# Side-chain replacements in a nanobody against ribonuclease P protein component 1

The target is ribonuclease P protein component 1 from Candidatus Bathyarchaeota, or possibly one domain of it: MKVTPDIIRHEFIGVKGKIAESPHQSYVGICGEVIDETKNTFTILHKGKAKSVVKKSAIFDFKFSGGTIVEIDGKLLVGRPEDRLKKTLKRLW

The starting binder is a nanobody (VHH): QLQLVESGGGLVQAGGSMRLSCAASRNVLFYEMGWHRQAPGKQRELVAKILFGSTKYADSVKGRFTISRDNTKNTVYLQMNSLKVEDTAVYYCAARILFSGSEYWGQGTQVTVSS

Predicted starting complex, target first:
């Protein structure tokens, strides 16, 4: 996948991710493939166990094809994928 | 973790041009990137910022300065044209991940505009 802002317009199921920062210490270090996604959560397969993570409570490092790592605040990923980039631009700029 | 290194500063005559660079140690695609400056005896002020393809500038530099980015090199630029003595300052690169309060700053690079 080409690494452009449009990556947040797609579902993240199948993407490898890691929690880089969170106020919840139990979230820090969770790493694995995203196996499910809802409006407000990811489920990450971490060391063989499914871990539910609230998107807005974490900053994620996602690894894309080619080895590029993109750091994204999970607040950007709340909501339906098709609306996320447009909403972000309207809210911040 | 994110490290920012500014370069390109120095001495330039009024009316001249200079380009500053800010190299980031990792991908900054979803960061708001910006240039700030601090002149002697003054508070640090925003000069320009960029988010994706959108830019904003301080009124004092509009039309003279251009911020840009090259995401393949994780580098942000400030092209400064028609420089004035009042542009003399230490210029800092800053990065803030969107929605978060995590901010990262470079060490600064001195720009001196002589008359």
């Amino acid at each position: 996948m080409k690494v452009t802002p449009d990556i947040i317009r797609h579902e993240f199921i199948g993407v490898k991710g890691k929690i880089a920062e969170s106020p919840h210490q139990s979230y820090v270090g969770i790493c694995g493939e995203v196996i499910d996604e809802t409006k407000n959560t990811f489920t990450i397969l971490h060391k063989g166990k499914a871990k539910s993570v609230v998107k807005k409570s974490a900053i994620f490092d996602f690894k894309f094809s080619g080895g590029t790592i993109v750091e994204i605040d999970g607040k950007l990923l709340v909501g339906r994928p098709e609306d996320r980039l447009k909403k972000t631009l309207k809210r911040l700029w | 973790q994110l490290q920012l290194v500014e370069s390109g500063g120095g001495l330039v005559q009024a009316g001249g041009s200079m380009r500053l660079s800010c190299a980031a140690s990792r991908n900054v695609l979803f960061y708001e990137m910006g240039w700030h400056r601090q002149a002697p005896g003054k508070q640090r002020e925003l000069v320009a910022k960029i988010l994706f393809g959108s830019t904003k500038y301080a009124d004092s530099v509009k039309g003279r300065f251009t911020i840009s980015r090259d995401n393949t090199k994780n580098t942000v630029y400030l092209q400064m044209n028609s420089l004035k003595v009042e542009d003399t300052a230490v210029y800092y690169c800053a990065a803030r991940i969107l929605f978060s309060g995590s901010e990262y700053w470079g060490q600064g690079t001195q720009v001196t505009v002589s008359s």

Residues are numbered sequentially along each chain, not by an antibody convention. All structures and binding effects described here are predicted by computation, and none has been measured.

The site combines a largely hydrophobic helical surface (target P5, I7, I8, L76, L85 and L89), strands bearing I59 and the acidic D61, E71 and D73, and a terminal loop ending in L92 and W93.

The starting binder engages it with all three complementarity-determining regions (CDRs). In CDR1, R26 forms salt bridges with target D61 and E71, while L29 and F30 lie around target P5. CDR2 gathers around target W93, and CDR3 spans the surface from target I59 to L92. Each design is compared with the parent sequence, meaning the best one up to that point, and all replacements are in the binder.

## I97L and F99G

Replacing I97 with leucine and F99 with glycine in CDR3 gives a predicted gain. I97 contacts target I59, E71, I72 and D73, whereas L97 keeps only I59. Glycine gives up the ring's packing against target K75, L76, R91 and L92, although binder L98 now reaches target T88.

The mostly reduced contacts do not explain the gain. Glycine may let the loop settle more comfortably, but neither replacement is tested alone. Both enter the parent sequence.

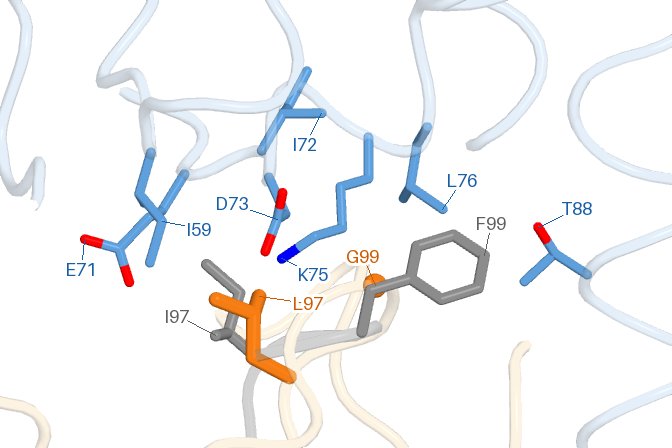
I97L and F99G near target I59, E71, D73, K75 and L76, with old side chains in gray, new ones in orange and target residues in blue. Throughout, dashed lines are the polar contacts of just the one model drawn; the text goes by what most predictions agree on, which may be fewer bonds.

## S100N

S100N, in CDR3, leaves predicted binding about the same. Serine hydrogen-bonds to target D73 through both its backbone and its side chain, and asparagine retains only the backbone bond. This suggests that the serine hydroxyl contributes little. The parent sequence keeps S100.

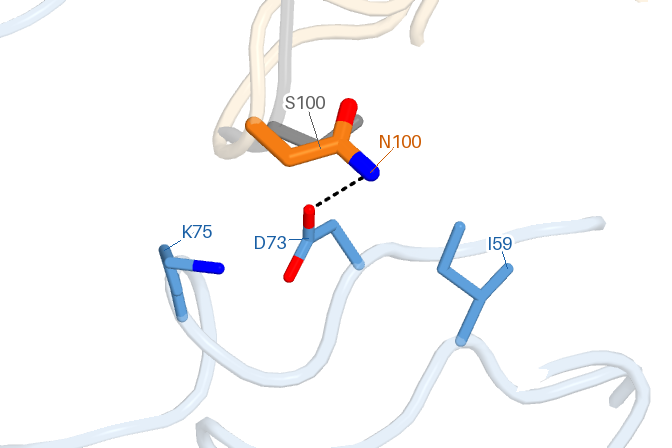
S100N beside target I59, D73 and K75.

## L29I and F52D

The calculation disfavors L29I in CDR1 combined with F52D in CDR2, and the pair is dropped. I29 holds on to target V3, T4 and P5 but loses V70. F52 lies against target P5, L85 and L89, of which aspartate reaches only L89. A charge on this nonpolar patch is plausibly costly, though the change at position 29 may share the blame.

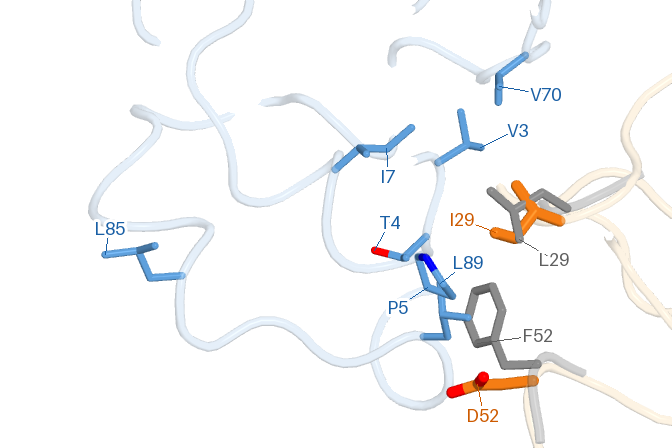
L29I and F52D among target V3, T4, P5, V70, L85 and L89.

## S100R and Y104L

The CDR3 pair S100R and Y104L is favored by the calculation. R100 trades serine's hydrogen bonds to target D73 for a salt bridge with target E21 and packing against target I59. Y104 only grazes target E21, and L104 has no lasting contact. Elsewhere, binder R96 gains a hydrogen bond to the backbone of target L92.

A long, positive side chain suits a region where acids flank a hydrophobic residue, so arginine is a plausible contributor, although the two effects are not separated. This design becomes the parent sequence.

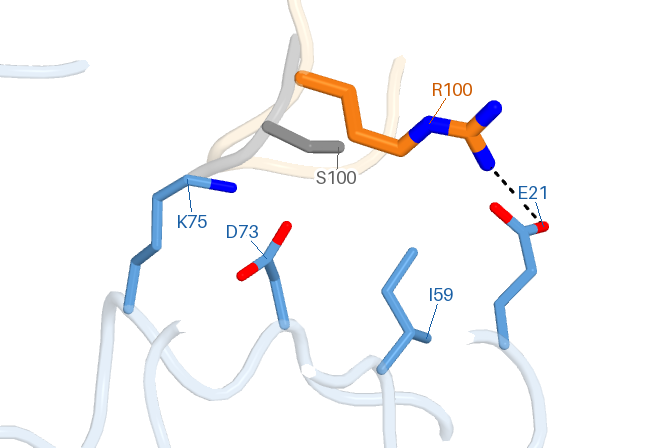
S100R with target E21, I59, D73 and K75.

## L51A

Shortening L51 to alanine in CDR2 brings a predicted gain. Leucine touches target L89 and W93, while alanine sits against L92 and W93. The gain comes despite the loss of hydrogen bonds from binder K56 and R96 to the backbone of the target's terminal loop. A methyl group may simply leave that loop more room to fit against CDR2. A51 is carried forward in the parent sequence.

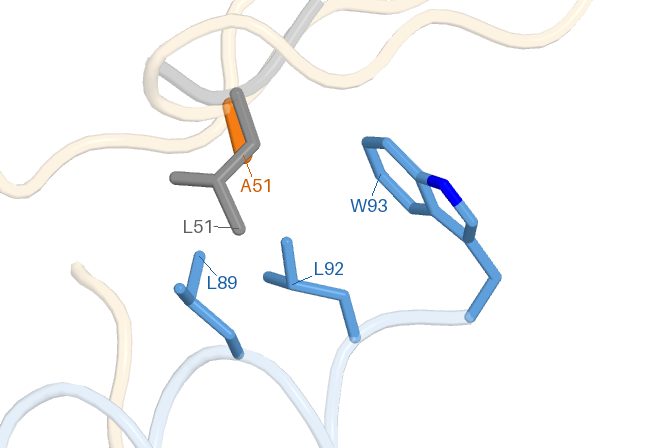
L51A next to target L89, L92 and W93.

## A51Y and F52L

Together, A51Y and F52L in CDR2 produce a large predicted loss and are not kept. Y51 leaves target L92 for T88 and L89 while still touching W93. F52 covers target P5, L85, T88 and L89 in the parent sequence, but L52 retains only P5. The tyrosine appears to intrude on the surface that phenylalanine occupied, and new hydrogen bonds from binder E32 and K56 to target W93 do not compensate.

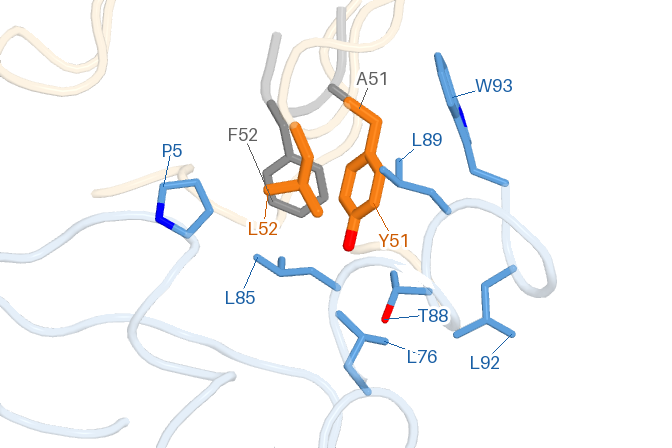
A51Y and F52L facing target P5, L85, T88, L89, L92 and W93.

## L97G and R100G

Glycine at both CDR3 positions 97 and 100 is strongly disfavored by the calculation. In the current parent sequence, L97 rests on target I59, E71 and D73. R100 now forms its salt bridge with target D73, lies along target I59 and hydrogen-bonds to the backbone of target K56.

The design cannot be placed reliably on the target, so its contacts are unknown. Removing both side chains probably strips away packing and charge pairing while loosening the loop. L97 and R100 stay.

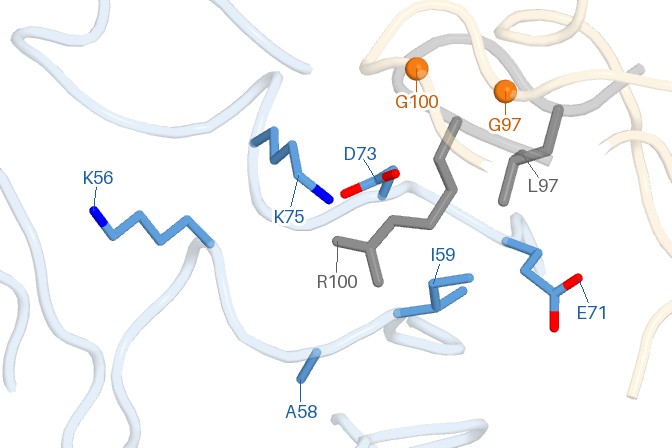
L97G and R100G with target K56, I59, E71, D73 and K75.

## A51V and S54G

A51V with S54G, both in CDR2, yields a predicted loss and is set aside. Valine touches target L92 and W93 just as alanine does, but glycine loses serine's hydrogen bond to W93. Binder E32 also loses contact with that tryptophan. Either the added bulk at position 51 or the missing hydroxyl at position 54 could be responsible.

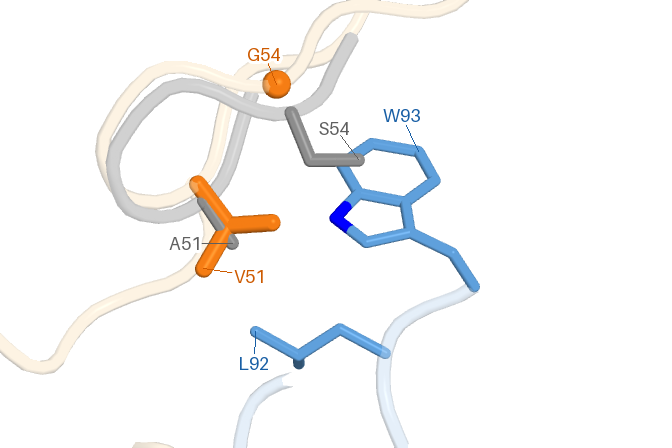
A51V and S54G beside target L92 and W93.

## E103L

The CDR3 replacement E103L is disfavored by the calculation, so glutamate remains. Neither side chain contacts the target consistently, and the interface offers no direct explanation. An effect on loop shape or overall charge is possible.

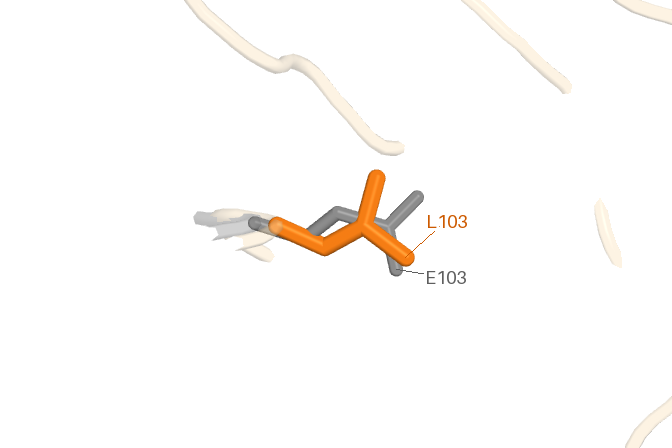
E103L, with no target residue near enough to be drawn.

## S102R

With S102R in CDR3, the prediction is essentially unchanged. Serine has no stable contact, whereas arginine forms salt bridges with target E21 and E71, and binder L97 loses its contact with E71. The new charge pairs may only just repay that loss and the cost of ordering and desolvating a flexible side chain. S102 is retained.

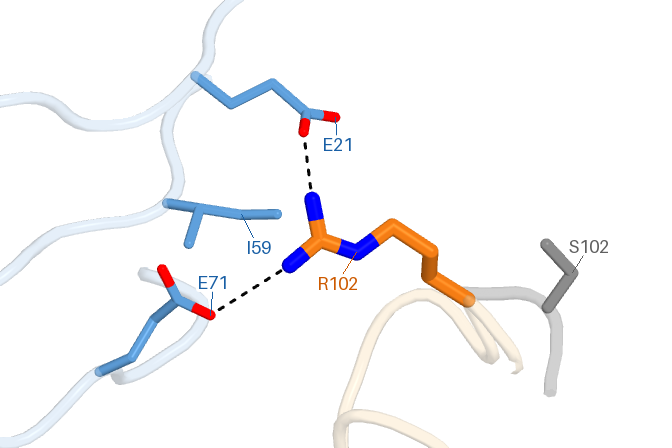
S102R near target E21, I59 and E71.

## L98R

Exchanging L98 for arginine in CDR3 causes a large predicted loss. Leucine makes a nonpolar contact with target L92, and the arginine design has no dependable bound arrangement. A charged group is probably a poor match for this hydrophobic partner. The parent sequence keeps L98.

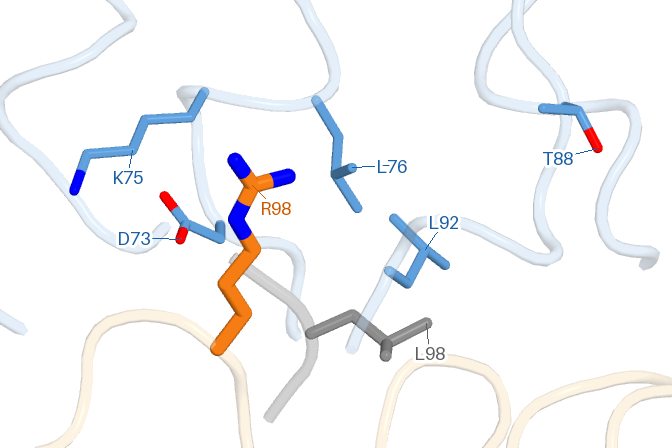
L98R with target D73, K75, L76, T88 and L92.

## F30W and E32H

The calculation strongly disfavors the CDR1 combination of F30W and E32H, and neither is adopted. F30 nestles among target P5, I7, I8, V70 and I72; tryptophan loses I7 and V70 and picks up L76. H32 keeps glutamate's contact with target W93 and adds packing and a hydrogen bond to the backbone at target L92.

Binder L29, F52 and L97 lose contact with target V70, L85 and D73, respectively. The larger ring may shift the whole interface, but histidine cannot be excluded as a cause.

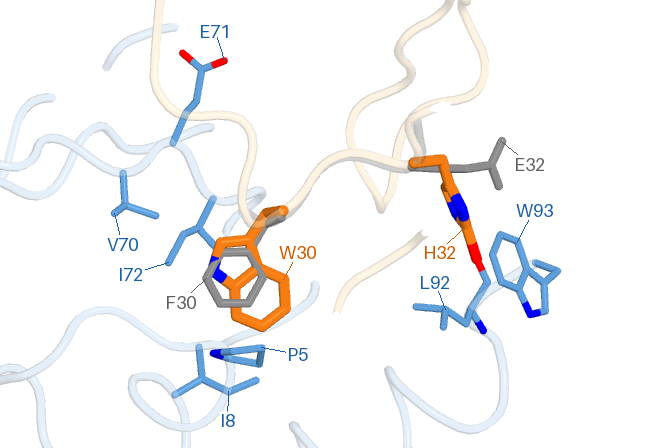
F30W and E32H among target P5, I8, V70, I72, L92 and W93.

## F30Q and A51Y

Pairing F30Q in CDR1 with A51Y in CDR2 leads to a large predicted loss. No reliable complex emerges, so only the old contacts can guide interpretation. Glutamine puts a polar amide where phenylalanine fits the hydrophobic cluster around target I7, I8 and I72, and tyrosine may crowd target L92 and W93. The design is discarded.

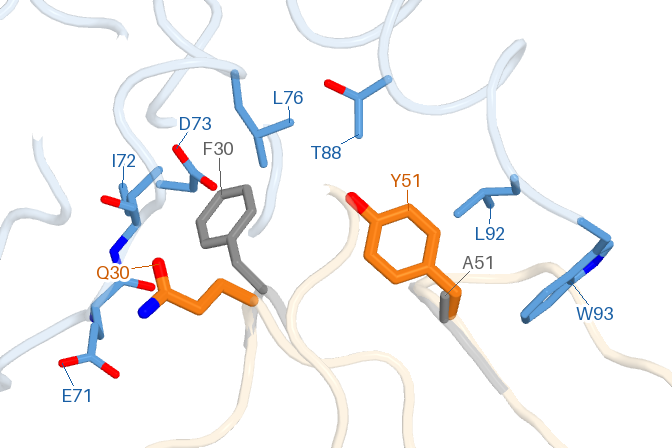
F30Q and A51Y laid onto the parent sequence's pose, with target E71, I72, L76, T88, L92 and W93.

## Y31N and E32V

Y31N and E32V, neighbors in CDR1, are heavily disfavored by the calculation and are not carried forward. In the parent sequence, Y31 hydrogen-bonds to target E71 and E32 lies against target W93. The new design's position is uncertain. Asparagine may be too short to reach the same acid, and branched valine may fit poorly beside the tryptophan.

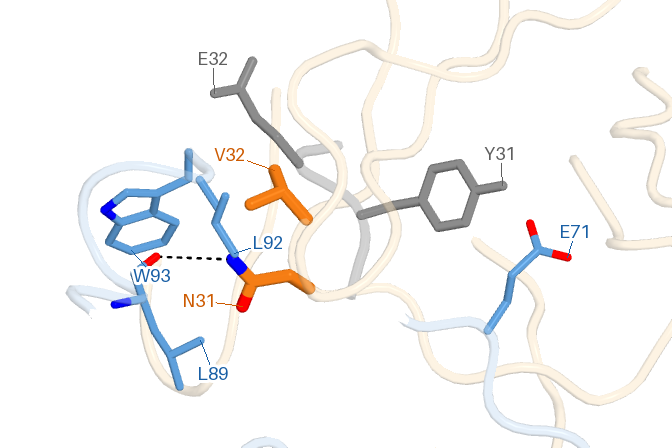
Y31N and E32V with target E71, L89, L92 and W93.

## R100I

On its own, R100I in CDR3 gives a large predicted loss, with no trustworthy placement on the target. Isoleucine could in principle pack against target I59, but it cannot reproduce arginine's salt bridge to target D73 or its hydrogen bond to the target K56 backbone. Since serine and asparagine are both accommodated in an earlier background, the position seems to prefer a polar side chain to a branched hydrophobic one. R100 stays, despite the nearby positive charge of target K75.

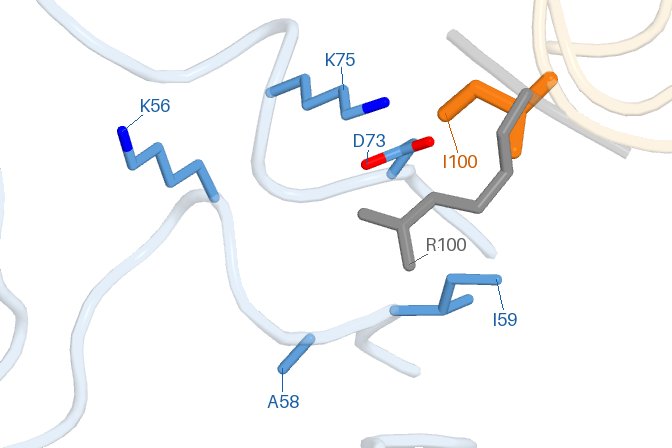
R100I laid onto the parent sequence's pose, near target K56, A58, I59, D73 and K75.

## L29W and I50W

Introducing tryptophan at both L29 in CDR1 and I50 in CDR2 is strongly disfavored by the calculation. W29 contacts target V3, T4, P5 and V70, as leucine does, and position 50 only brushes target W93 in either form. The losses appear nearby, where binder K49, A51 and F52 separate from target W93, L92 and T88, respectively. Added bulk may distort CDR2, though neither replacement is isolated. The parent sequence is unchanged.

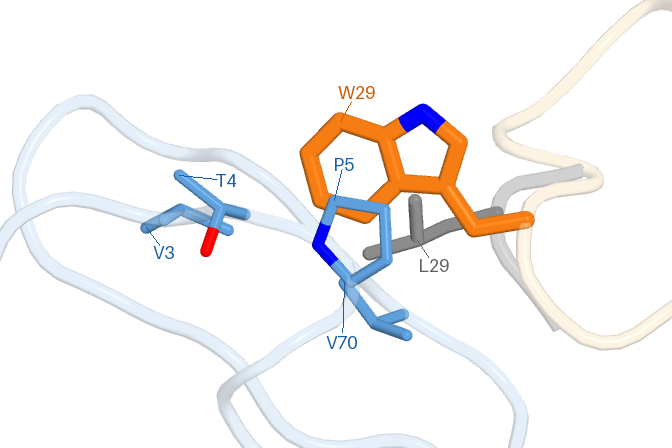
L29W against target V3, T4, P5 and V70.

## N27W

N27W, in CDR1, results in a large predicted loss and is not retained. Asparagine skims target T68, I69 and V70, whereas tryptophan packs against T68. That added contact does not account for the outcome. Asparagine may support a loop conformation that a bulky aromatic residue cannot.

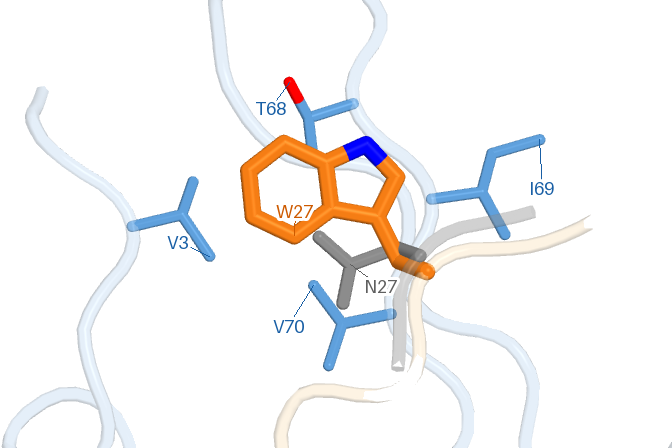
N27W near target V3, T68, I69 and V70.

## A51F and G99K

For A51F in CDR2 with G99K in CDR3, the predicted loss is large, and the binding arrangement is unresolved. A51 fits against target L92 and W93, while G99 lies lightly beside target D73, K75 and L76. Phenylalanine could crowd the terminal loop, and lysine could restrict CDR3 or be repelled by target K75. Both small residues are kept.

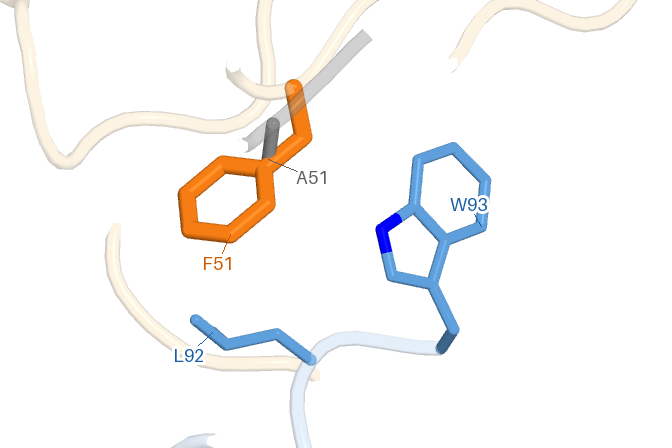
A51F beside target L92 and W93.

## E32P and A51V

E32P in CDR1 together with A51V in CDR2 is strongly disfavored by the calculation, and the parent sequence stands. Both original residues contact target W93, but the new contacts cannot be assigned with confidence. Proline removes a backbone hydrogen-bond donor and constrains the chain, which may add to any crowding from valine.

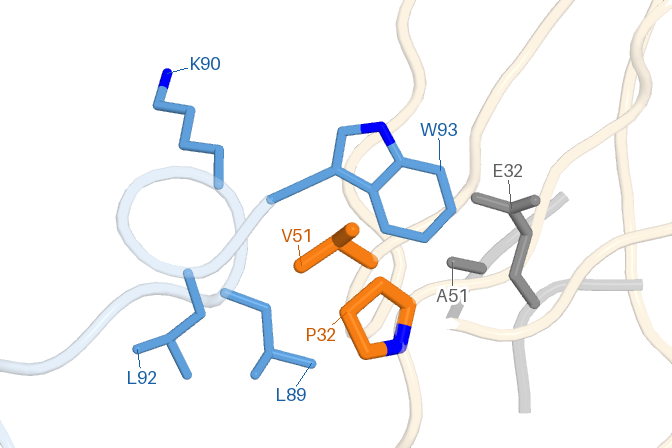
E32P and A51V with target L89, K90, L92 and W93.

## The resulting sequence

The best design overall carries L51A, I97L, F99G, S100R and Y104L. It shows a large predicted gain over the starting nanobody, and its interface is modelled with confidence.

Its sequence is: QLQLVESGGGLVQAGGSMRLSCAASRNVLFYEMGWHRQAPGKQRELVAKIAFGSTKYADSVKGRFTISRDNTKNTVYLQMNSLKVEDTAVYYCAARLLGRGSELWGQGTQVTVSS

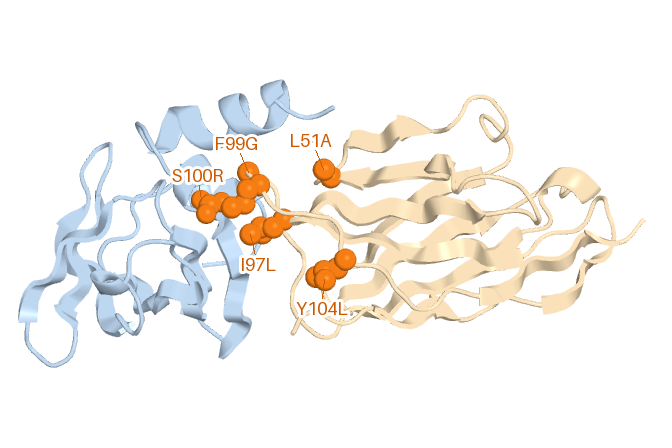
The whole final complex, with the target in pale blue, the binder in pale orange and side chains that differ from the start as orange spheres.

## What the target wants from a binder

The predictions favor well-fitted nonpolar side chains on the target's hydrophobic surface. Binder L29 and F30 cover the area around target P5 and V70, F52 links target P5 to L85, T88 and L89, and L98 meets target L92. Along the acidic strands, the favored design uses long polar or positive side chains: R26 pairs with target D61 and E71, Y31 bonds to E71, and R100 pairs with D73, while L97 supplies packing against target I59.

Near target L92 and W93, the calculation prefers a small residue at binder position 51, with binder E32, K49, S54 and K56 also surrounding the tryptophan. Glycine appears suitable at position 99, although that evidence comes only from paired replacements.

The predictions argue against arginine at position 98, isoleucine at 100, tryptophan at 27 and leucine at the non-contacting position 103. Paired designs also caution against polar residues at 30 or 52, extra bulk at 29, 30, 50 or 51, and replacing E32. Extra contacts or salt bridges do not by themselves bring a predicted gain, which seems to depend more on matching side-chain size and polarity to each patch.